User: The target is the bacterial ICEBs1 excisionase: MKSNYMMGAEDVANELGISKGHAYKVIRQLNEELEKSGFIIVVGKVPRAFWEKKFYGYQTVQTA
The starting antibody Fv is: VH: EVQLQQFGAELVKPGASVKISCKASGYLFTEHQMDWVKQSHGKSLEWIGDIVPLDGETVYNQKFKGKATLTVDKSSSTAYMELRSLTSEDTAIYYCARGTLLSSDHWGQGTSVTVSS VL: DIVMTQSPSSLSVSAGEKVTMSCKSSQSIFDSRLNQNYLAWYQQKPGQPPKLLISGASTRASGVPDRFTGSGSGTDFTLTISSVQAEDLAVYYCQNSYDGIVTFGAGTKLELK

Predicted structure:
């Protein structure tokens, strides 16, 4: 049921070592950024690509 | 416009329970957590807990576990808090507030709960 | 729980004066992964609910006048009102939300002379 393209609250909680409730708040804040940029969001989820952009030092980023 | 509607007063007897409501409008109810906050007369604010309307997940201040129960009705965009086994210590104003990562950005007007002796 | 200590407990000033008030947390509430402080400031006027002034230690909420400035990081935070107005009479609370657990300071009451 997990999507490689979308992160839910459990995914965020695991990545940051935080509670599920805290993870929902992180997701809400990220989705506010996406909404301001004109993207349609899914409540309670965040695109993995956007997550990786925001948490640059957490993921390996290949430079072209 | 984001609005959180609460009703103004409840007078209850010791040992009883009360359930107070917070009706949200002006935003998609499932997008934000709802916090509940107690303020006794002349005192600071105490966080009771929050609830995620999307899936009903709750977090409680340890002090209020067993005292407060948070629920939601998604179809009416309404959050509820039930306070049980009321004592004079529970006499206070109770606010609902829309929670964000860093703050509570909108607040209801509060419901005054008075526990008569 | 993270204890939030506000000082002073009250201030009495003349209109137009600059005021500062302090909020200190018992441990750091800075999240380096998000580059954010879990600190908010609220204004509460008599008979009203709290109103958000500042989130993330320094970001003014919509509609909050420029005279309100939040600063600080980690454990030490300051709210500054550059030129106090009559409508600024209130109690000011700081709030921590680190780890999704919310705690409030005891408040700073601002009065006019």
């Amino acid at each position: 049921m997990k999507s490689n393209y979308m992160m839910g609250a459990e995914d965020v909680a695991n990545e940051l070592g935080i509670s599920k409730g805290h993870a929902y708040k992180v997701i809400r804040q990220l989705n506010e950024e996406l909404e301001k940029s004109g993207f349609i969001i899914v409540v309670g989820k965040v695109p993995r690509a956007f997550w990786e952009k925001k948490f640059y030092g957490y993921q390996t980023v290949q430079t072209a | 416009e984001v609005q959180l509607q609460q009703f103004g007063a409840e007078l209850v007897k010791p040992g009883a329970s009360v359930k107070i409501s917070c009706k949200a409008s002006g935003y998609l109810f499932t997008e934000h957590q709802m916090d509940w906050v107690k303020q006794s007369h002349g005192k600071s604010l105490e966080w009771i807990g929050d609830i995620v309307p999307l899936d009903g997940e709750t977090v409680y201040n340890q002090k209020f576990k067993g005292k407060a129960t948070l629920t939601v009705d998604k179809s009416s965009s309404t959050a509820y808090m039930e306070l049980r086994s009321l004592t004079s210590e529970d006499t206070a104003i109770y606010y609902c507030a829309r929670g964000t990562l860093l703050s509570s950005d909108h607040w209801g007007q509060g419901t005054s709960v008075t526990v008569s002796s | 729980d993270i204890v939030m200590t506000q000082s002073p407990s009250s201030l009495s000033v003349s209109a137009g004066e600059k005021v500062t008030m302090s909020c200190k947390s018992s441990q750091s509430i800075f999240d380096s992964r998000l580059n954010q402080n879990y600190l908010a400031w609220y204004q509460q006027k008599p008979g009203q609910p709290p109103k958000l002034l500042i989130s993330g230690a320094s970001t003014r909420a919509s509609g909050v006048p420029d005279r309100f400035t939040g600063s600080g990081s980690g454990t030490d935070f300051t709210l500054t009102i550059s030129s106090v107005q009559a409508e600024d009479l209130a109690v000011y609370y700081c709030q921590n939300s680190y780890d999704g657990i919310v705690t409030f300071g005891a408040g700073t009451k601002l009065e006019l002379k």
Where does it sit?

Expert: On a mostly helical patch. The heavy chain meets target K20, G21, Y24, K25, V26, R28, Q29 and V43, while the light chain reaches L16, H22 and F55. Numbering is sequential along each chain. All structures are predicted, and each effect comes from comparing modelled interfaces, not from measurement.

User: What does heavy-chain D55->H do?

Expert: D55 forms a salt bridge with target K20 and both hydrogen-bonds to and rests against Y24. The replacement is predicted to diminish binding. Histidine keeps only the Y24 packing, so the lost charge pair and hydrogen bond probably matter.

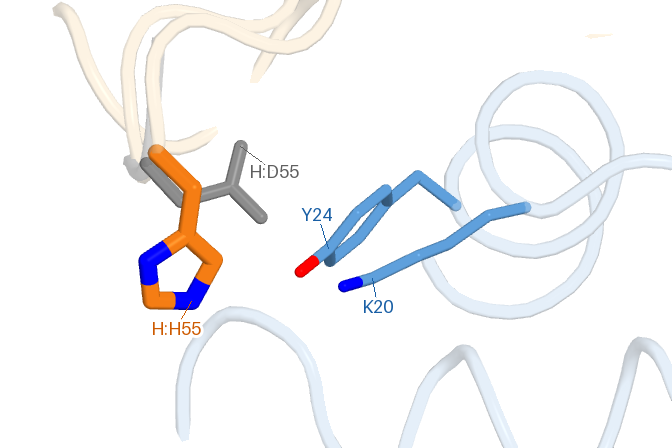
Heavy-chain D55->H beside target K20 and Y24, with the old side chain gray, the new one orange and target residues blue. Each close-up shows one of several predicted models, with close polar atoms joined by dashes; a bond that most other predictions lack is treated as absent in the text.

User: What about heavy-chain L101->K/light-chain Y38->M?

Expert: L101 lies against target K25, V26 and Q29, and Y38 hydrogen-bonds to H22. This variant scores far below the starting design. It cannot be placed reliably, so its contacts are unknown. Lysine may be repelled by K25, and methionine lacks tyrosine's hydroxyl.

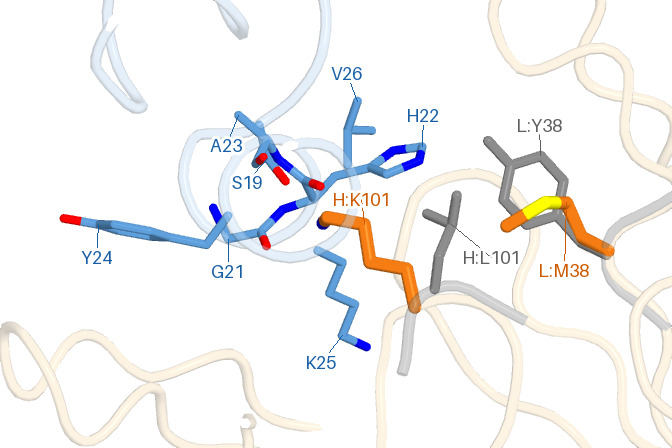
Heavy-chain L101->K/light-chain Y38->M, overlaid on the earlier pose, near target H22, K25 and V26.

User: And heavy-chain T30->Y/E31->M?

Expert: T30 grazes target V43. E31 touches V43 and forms a salt bridge with R28, but lies near the like-charged E35. The pair is computed to be strongly unfavorable. Again the placement is uncertain, leaving no contacts to show which replacement is responsible.

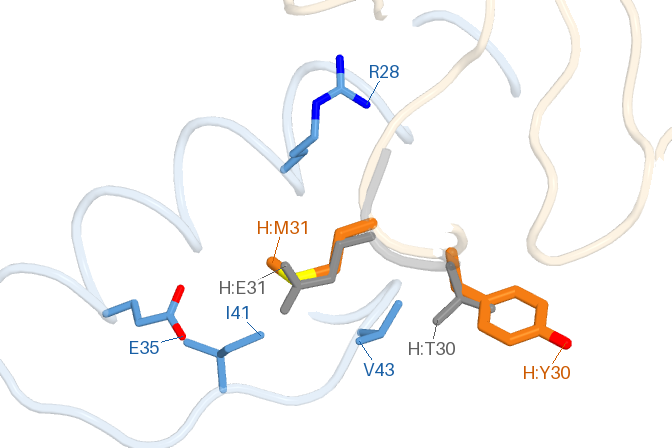
Heavy-chain T30->Y/E31->M near target R28, E35 and V43.

User: How does heavy-chain E57->H fare?

Expert: E57 only brushes target K20. The variant outperforms the start in silico and becomes the working design. Histidine packs against K20, and light-chain D99 gains hydrogen bonds to target H22 and the S19 backbone. The ring may settle the antibody more closely onto this end of the site.

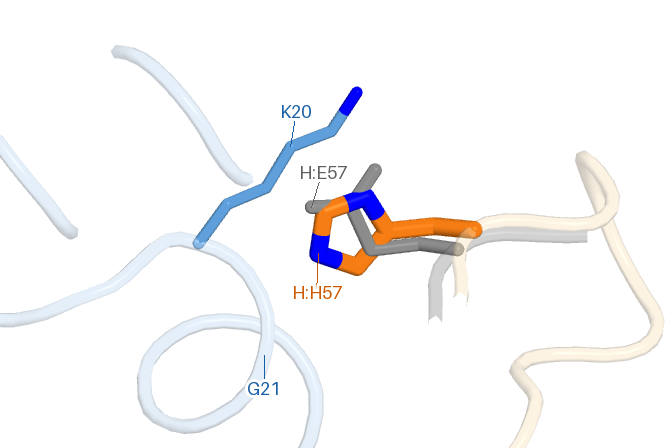
Heavy-chain E57->H beside target K20 and G21.

User: What happens with heavy-chain L101->P/light-chain D99->Q?

Expert: L101 covers target K25, V26 and Q29, while D99 hydrogen-bonds to S19 and H22. This combination is predicted to bind worse than the working design. Proline contacts R28, Q29 and E32, and glutamine merely leans on H22. Heavy-chain E31 and H32 lose their packing against target R28, and heavy-chain Q33 its bond to G21, suggesting a shifted fit.

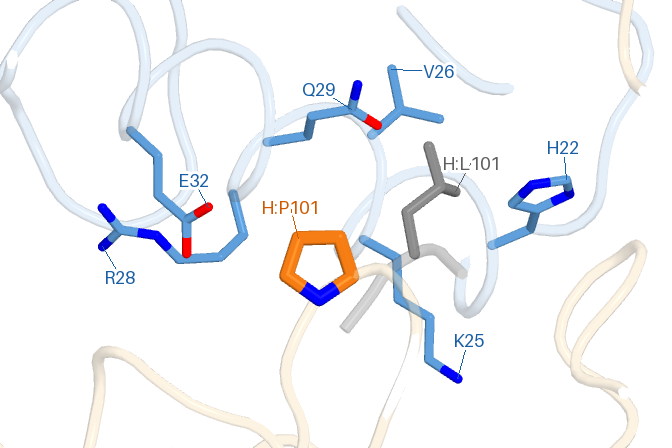
Heavy-chain L101->P near target K25, V26, R28, Q29 and E32.

User: And heavy-chain H32->Y/light-chain Y98->W?

Expert: H32 rests on target R28, and Y98 has no consistent target contact. Together the replacements are predicted to boost binding, and both are carried forward. Tyrosine keeps the R28 contact and adds a hydrogen bond to target E32, while tryptophan still makes no stable contact. That bond is a plausible cause, though neither replacement is assessed alone.

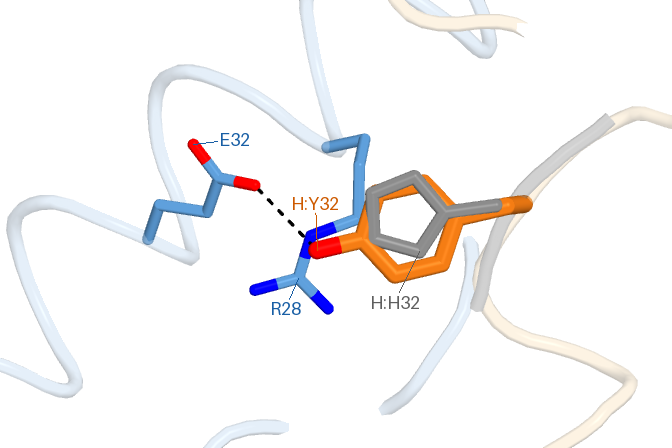
Heavy-chain H32->Y beside target R28 and E32.

User: Does heavy-chain T30->I change anything?

Expert: T30 makes a glancing contact with target V43. The variant scores about level with the working design, so threonine stays. Isoleucine does pack against V43, but this extra hydrophobic contact apparently adds little.

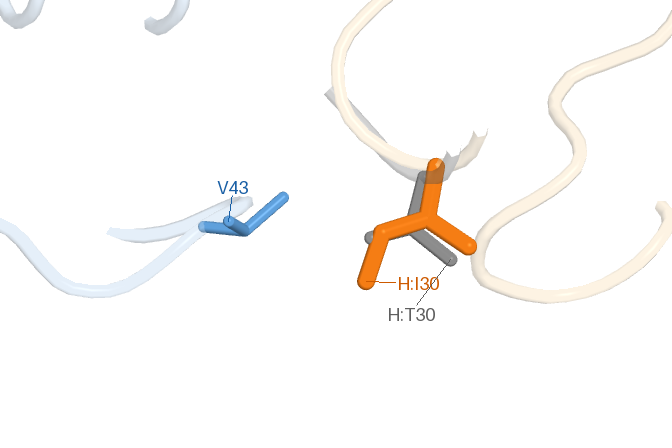
Heavy-chain T30->I beside target V43.

User: What about heavy-chain L54->T/light-chain D99->V?

Expert: L54 packs against target Y24 and V43, and D99 hydrogen-bonds to S19 and H22. The variant badly underperforms the working design in silico. Threonine scarcely reaches V43, and valine only skims H22. Hydrophobic packing and polar contacts disappear together, and either loss could contribute.

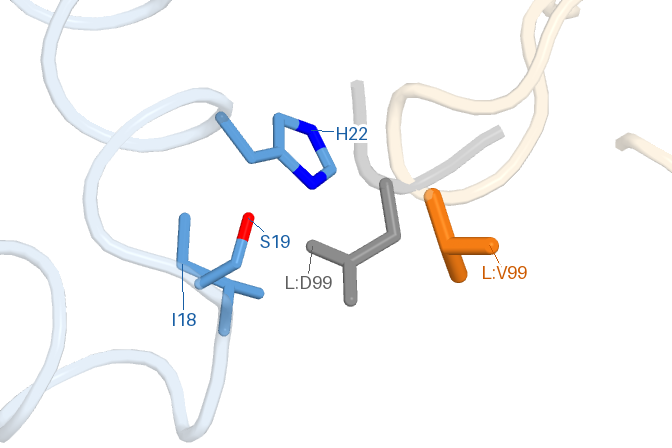
Light-chain D99->V near target I18, S19 and H22.

User: And light-chain Y38->V/D99->N?

Expert: Both original residues hydrogen-bond to target H22; Y38 also packs against it, and D99 also bonds to S19. Predicted binding diminishes sharply. Valine has no lasting contact, and asparagine just grazes I18, S19 and H22. Stripping H22 of both partners is the likely cost.

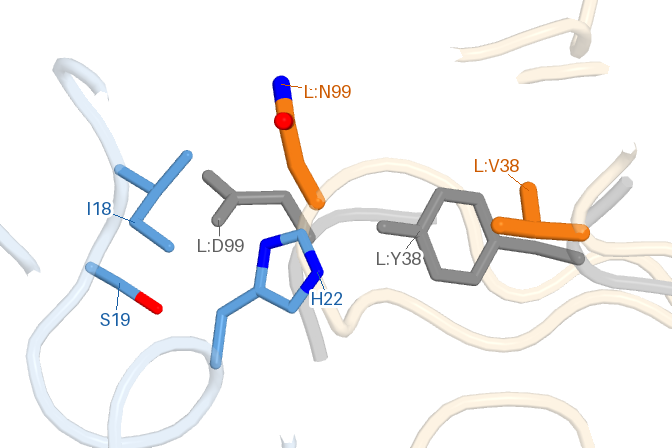
Light-chain Y38->V/D99->N near target I18, S19 and H22.

User: How about heavy-chain Q33->M/T100->W?

Expert: Q33 hydrogen-bonds to the target G21 backbone and lies against K25, which T100 lightly touches. The pair scores far below the working design. Methionine contacts G21 and K25, tryptophan contacts R28 and E32, and heavy-chain D35 gains a salt bridge to K25. However, heavy-chain Y32 loses its bond to E32, and light-chain D99 loses bonds to S19 and H22. The bulky tryptophan may displace established contacts.

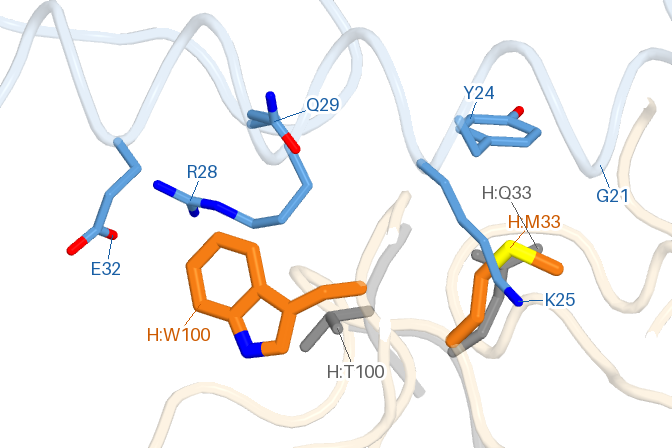
Heavy-chain Q33->M/T100->W near target G21, K25, R28 and E32.

User: What does heavy-chain Y32->N/light-chain G100->W do?

Expert: Y32 rests on target R28 and bonds to E32, while G100 brushes H22. This is computed to be unfavorable. Asparagine hardly reaches R28 and misses E32. Tryptophan packs against S19, but light-chain D99 loses a backbone bond there, and heavy-chain E31 and L54 slip off target V43 and Y24, respectively. Lost reach, added bulk or both may be responsible.

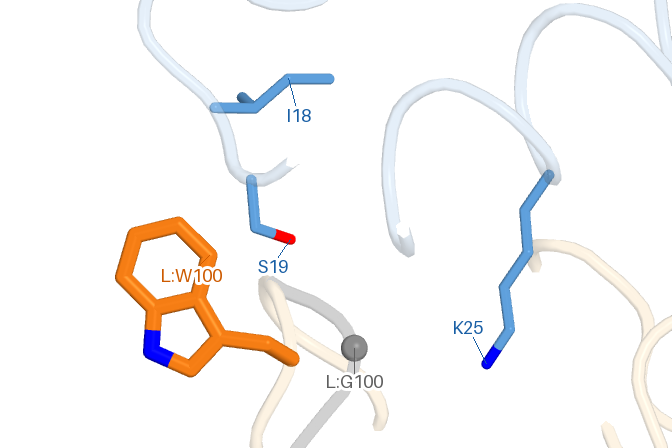
Light-chain G100->W near target I18, S19 and K25.

User: And heavy-chain L54->S alone?

Expert: L54 spans target Y24 and V43. With serine, the design is predicted to bind worse. The small polar side chain keeps no regular target contact, suggesting that this spot needs hydrophobic bulk, which also fits the earlier threonine variant.

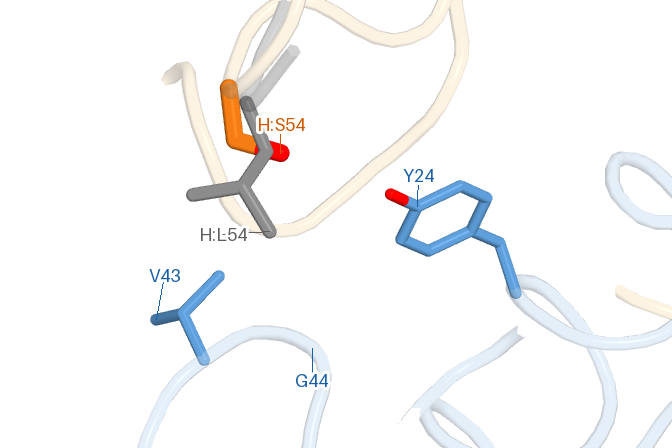
Heavy-chain L54->S near target Y24, V43 and G44.

User: What about heavy-chain Q33->F/V52->Y?

Expert: Q33 bonds to the target G21 backbone and touches K25, and V52 packs against Y24. The variant scores above the working design and takes its place. Phenylalanine covers G21, Y24 and K25, and tyrosine meets Y24. Heavy-chain H57 now reaches Y24 as L54 leaves it, and light-chain Q36 gains a hydrogen bond to target Q29. Aromatic packing around Y24 probably outweighs the lost glutamine bond, though the credit cannot be divided.

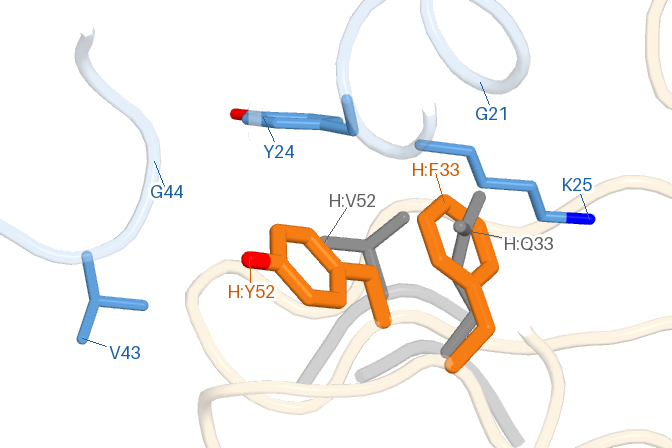
Heavy-chain Q33->F/V52->Y near target G21, Y24 and K25.

User: How does heavy-chain E31->A compare?

Expert: E31 touches target V43 and pairs with R28, close to the negative E35. Predicted binding is essentially unchanged, and glutamate stays. Alanine still contacts R28 and V43, although heavy-chain H57 loses touch with Y24. Relief from E35 repulsion may offset the missing salt bridge.

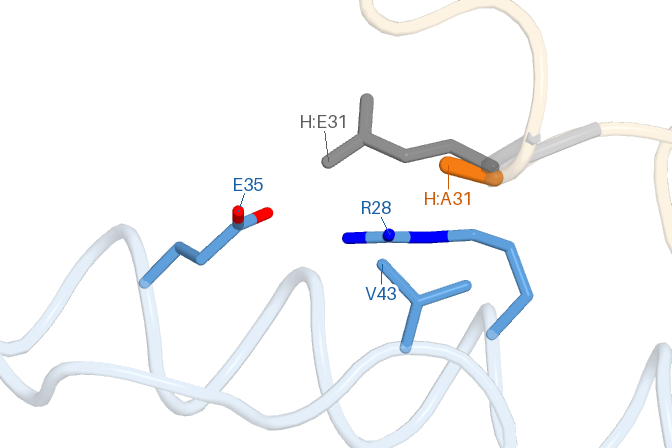
Heavy-chain E31->A near target R28, E35 and V43.

User: And heavy-chain F33->L/D55->Y?

Expert: F33 covers target G21, Y24 and K25, while D55 pairs with K20 and hydrogen-bonds to Y24. This variant underperforms in silico by a wide margin. Leucine misses G21, tyrosine keeps only Y24 packing, and light-chain Q36 loses its bond to Q29. As with histidine at 55, losing the acid probably hurts, and the smaller residue at 33 may add to that.

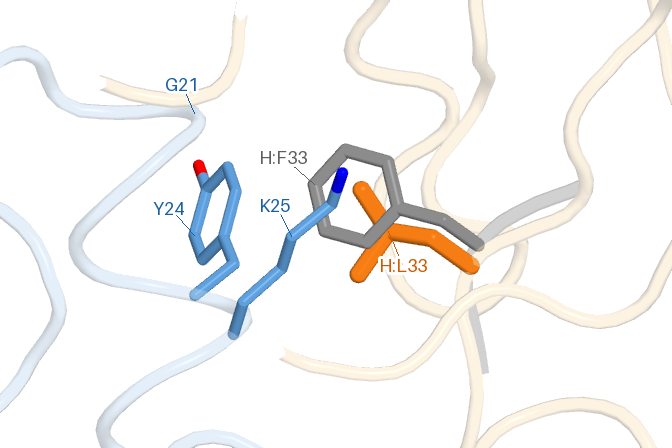
Heavy-chain F33->L near target G21, Y24 and K25.

User: What about light-chain D99->S?

Expert: D99 hydrogen-bonds to target H22 and to the side chain and backbone of S19. The replacement is computed to be roughly neutral, so aspartate remains. Serine only grazes both residues, and the contacts don't explain why that costs so little. The earlier losses involving D99 may therefore owe more to the accompanying replacements, or to the particular side chains introduced.

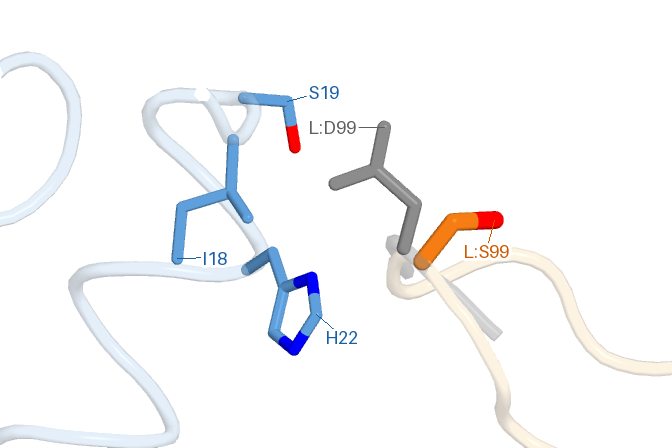
Light-chain D99->S near target I18, S19 and H22.

User: Which design comes out best?

Expert: The one carrying heavy-chain H32->Y/Q33->F/V52->Y/E57->H and light-chain Y98->W. It scores far above the start, with a confidently predicted interface.
Its sequences are: VH: EVQLQQFGAELVKPGASVKISCKASGYLFTEYFMDWVKQSHGKSLEWIGDIYPLDGHTVYNQKFKGKATLTVDKSSSTAYMELRSLTSEDTAIYYCARGTLLSSDHWGQGTSVTVSS VL: DIVMTQSPSSLSVSAGEKVTMSCKSSQSIFDSRLNQNYLAWYQQKPGQPPKLLISGASTRASGVPDRFTGSGSGTDFTLTISSVQAEDLAVYYCQNSWDGIVTFGAGTKLELK

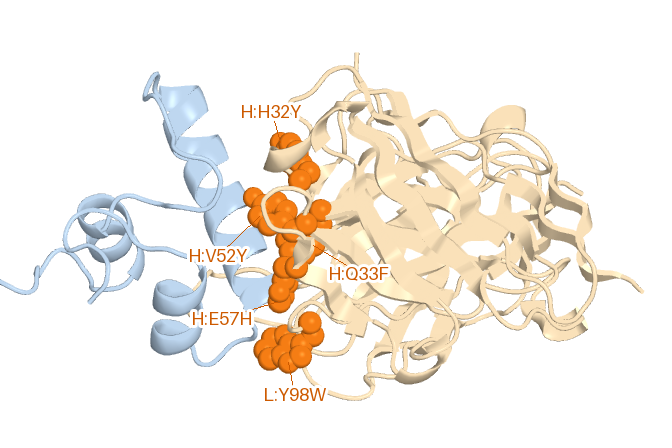
The final complex, with the target pale blue, the binder pale orange and side chains that differ from the start as orange spheres.

User: What does this target want from a binder?

Expert: The predictions favor rings around target G21, Y24 and K25, supplied by heavy-chain F33 and Y52, with H57 also packing against K20. They favor an acid at heavy-chain 55 for target K20 and Y24, and hydrophobic bulk at heavy-chain 54 for V43. Heavy-chain Y32 appears well suited to spanning target R28 and E32. The evidence is firmest for positions 54, 55 and 57, where single replacements change the outcome.

Heavy-chain L101, against target K25 and V26, and light-chain Y38, against H22, look worth keeping, although they are only replaced in pairs. Heavy-chain D50 also pairs with target K25 but is never varied. There is some freedom at heavy-chain 30 and 31 and light-chain 99, which tolerate isoleucine, alanine and serine, respectively.

The predictions argue against removing the acid at heavy-chain 55 or putting a small polar residue at 54. More tentatively, they disfavor lysine or proline at heavy-chain 101 and tryptophan at position 100 of either chain, where new contacts come with the loss of existing ones.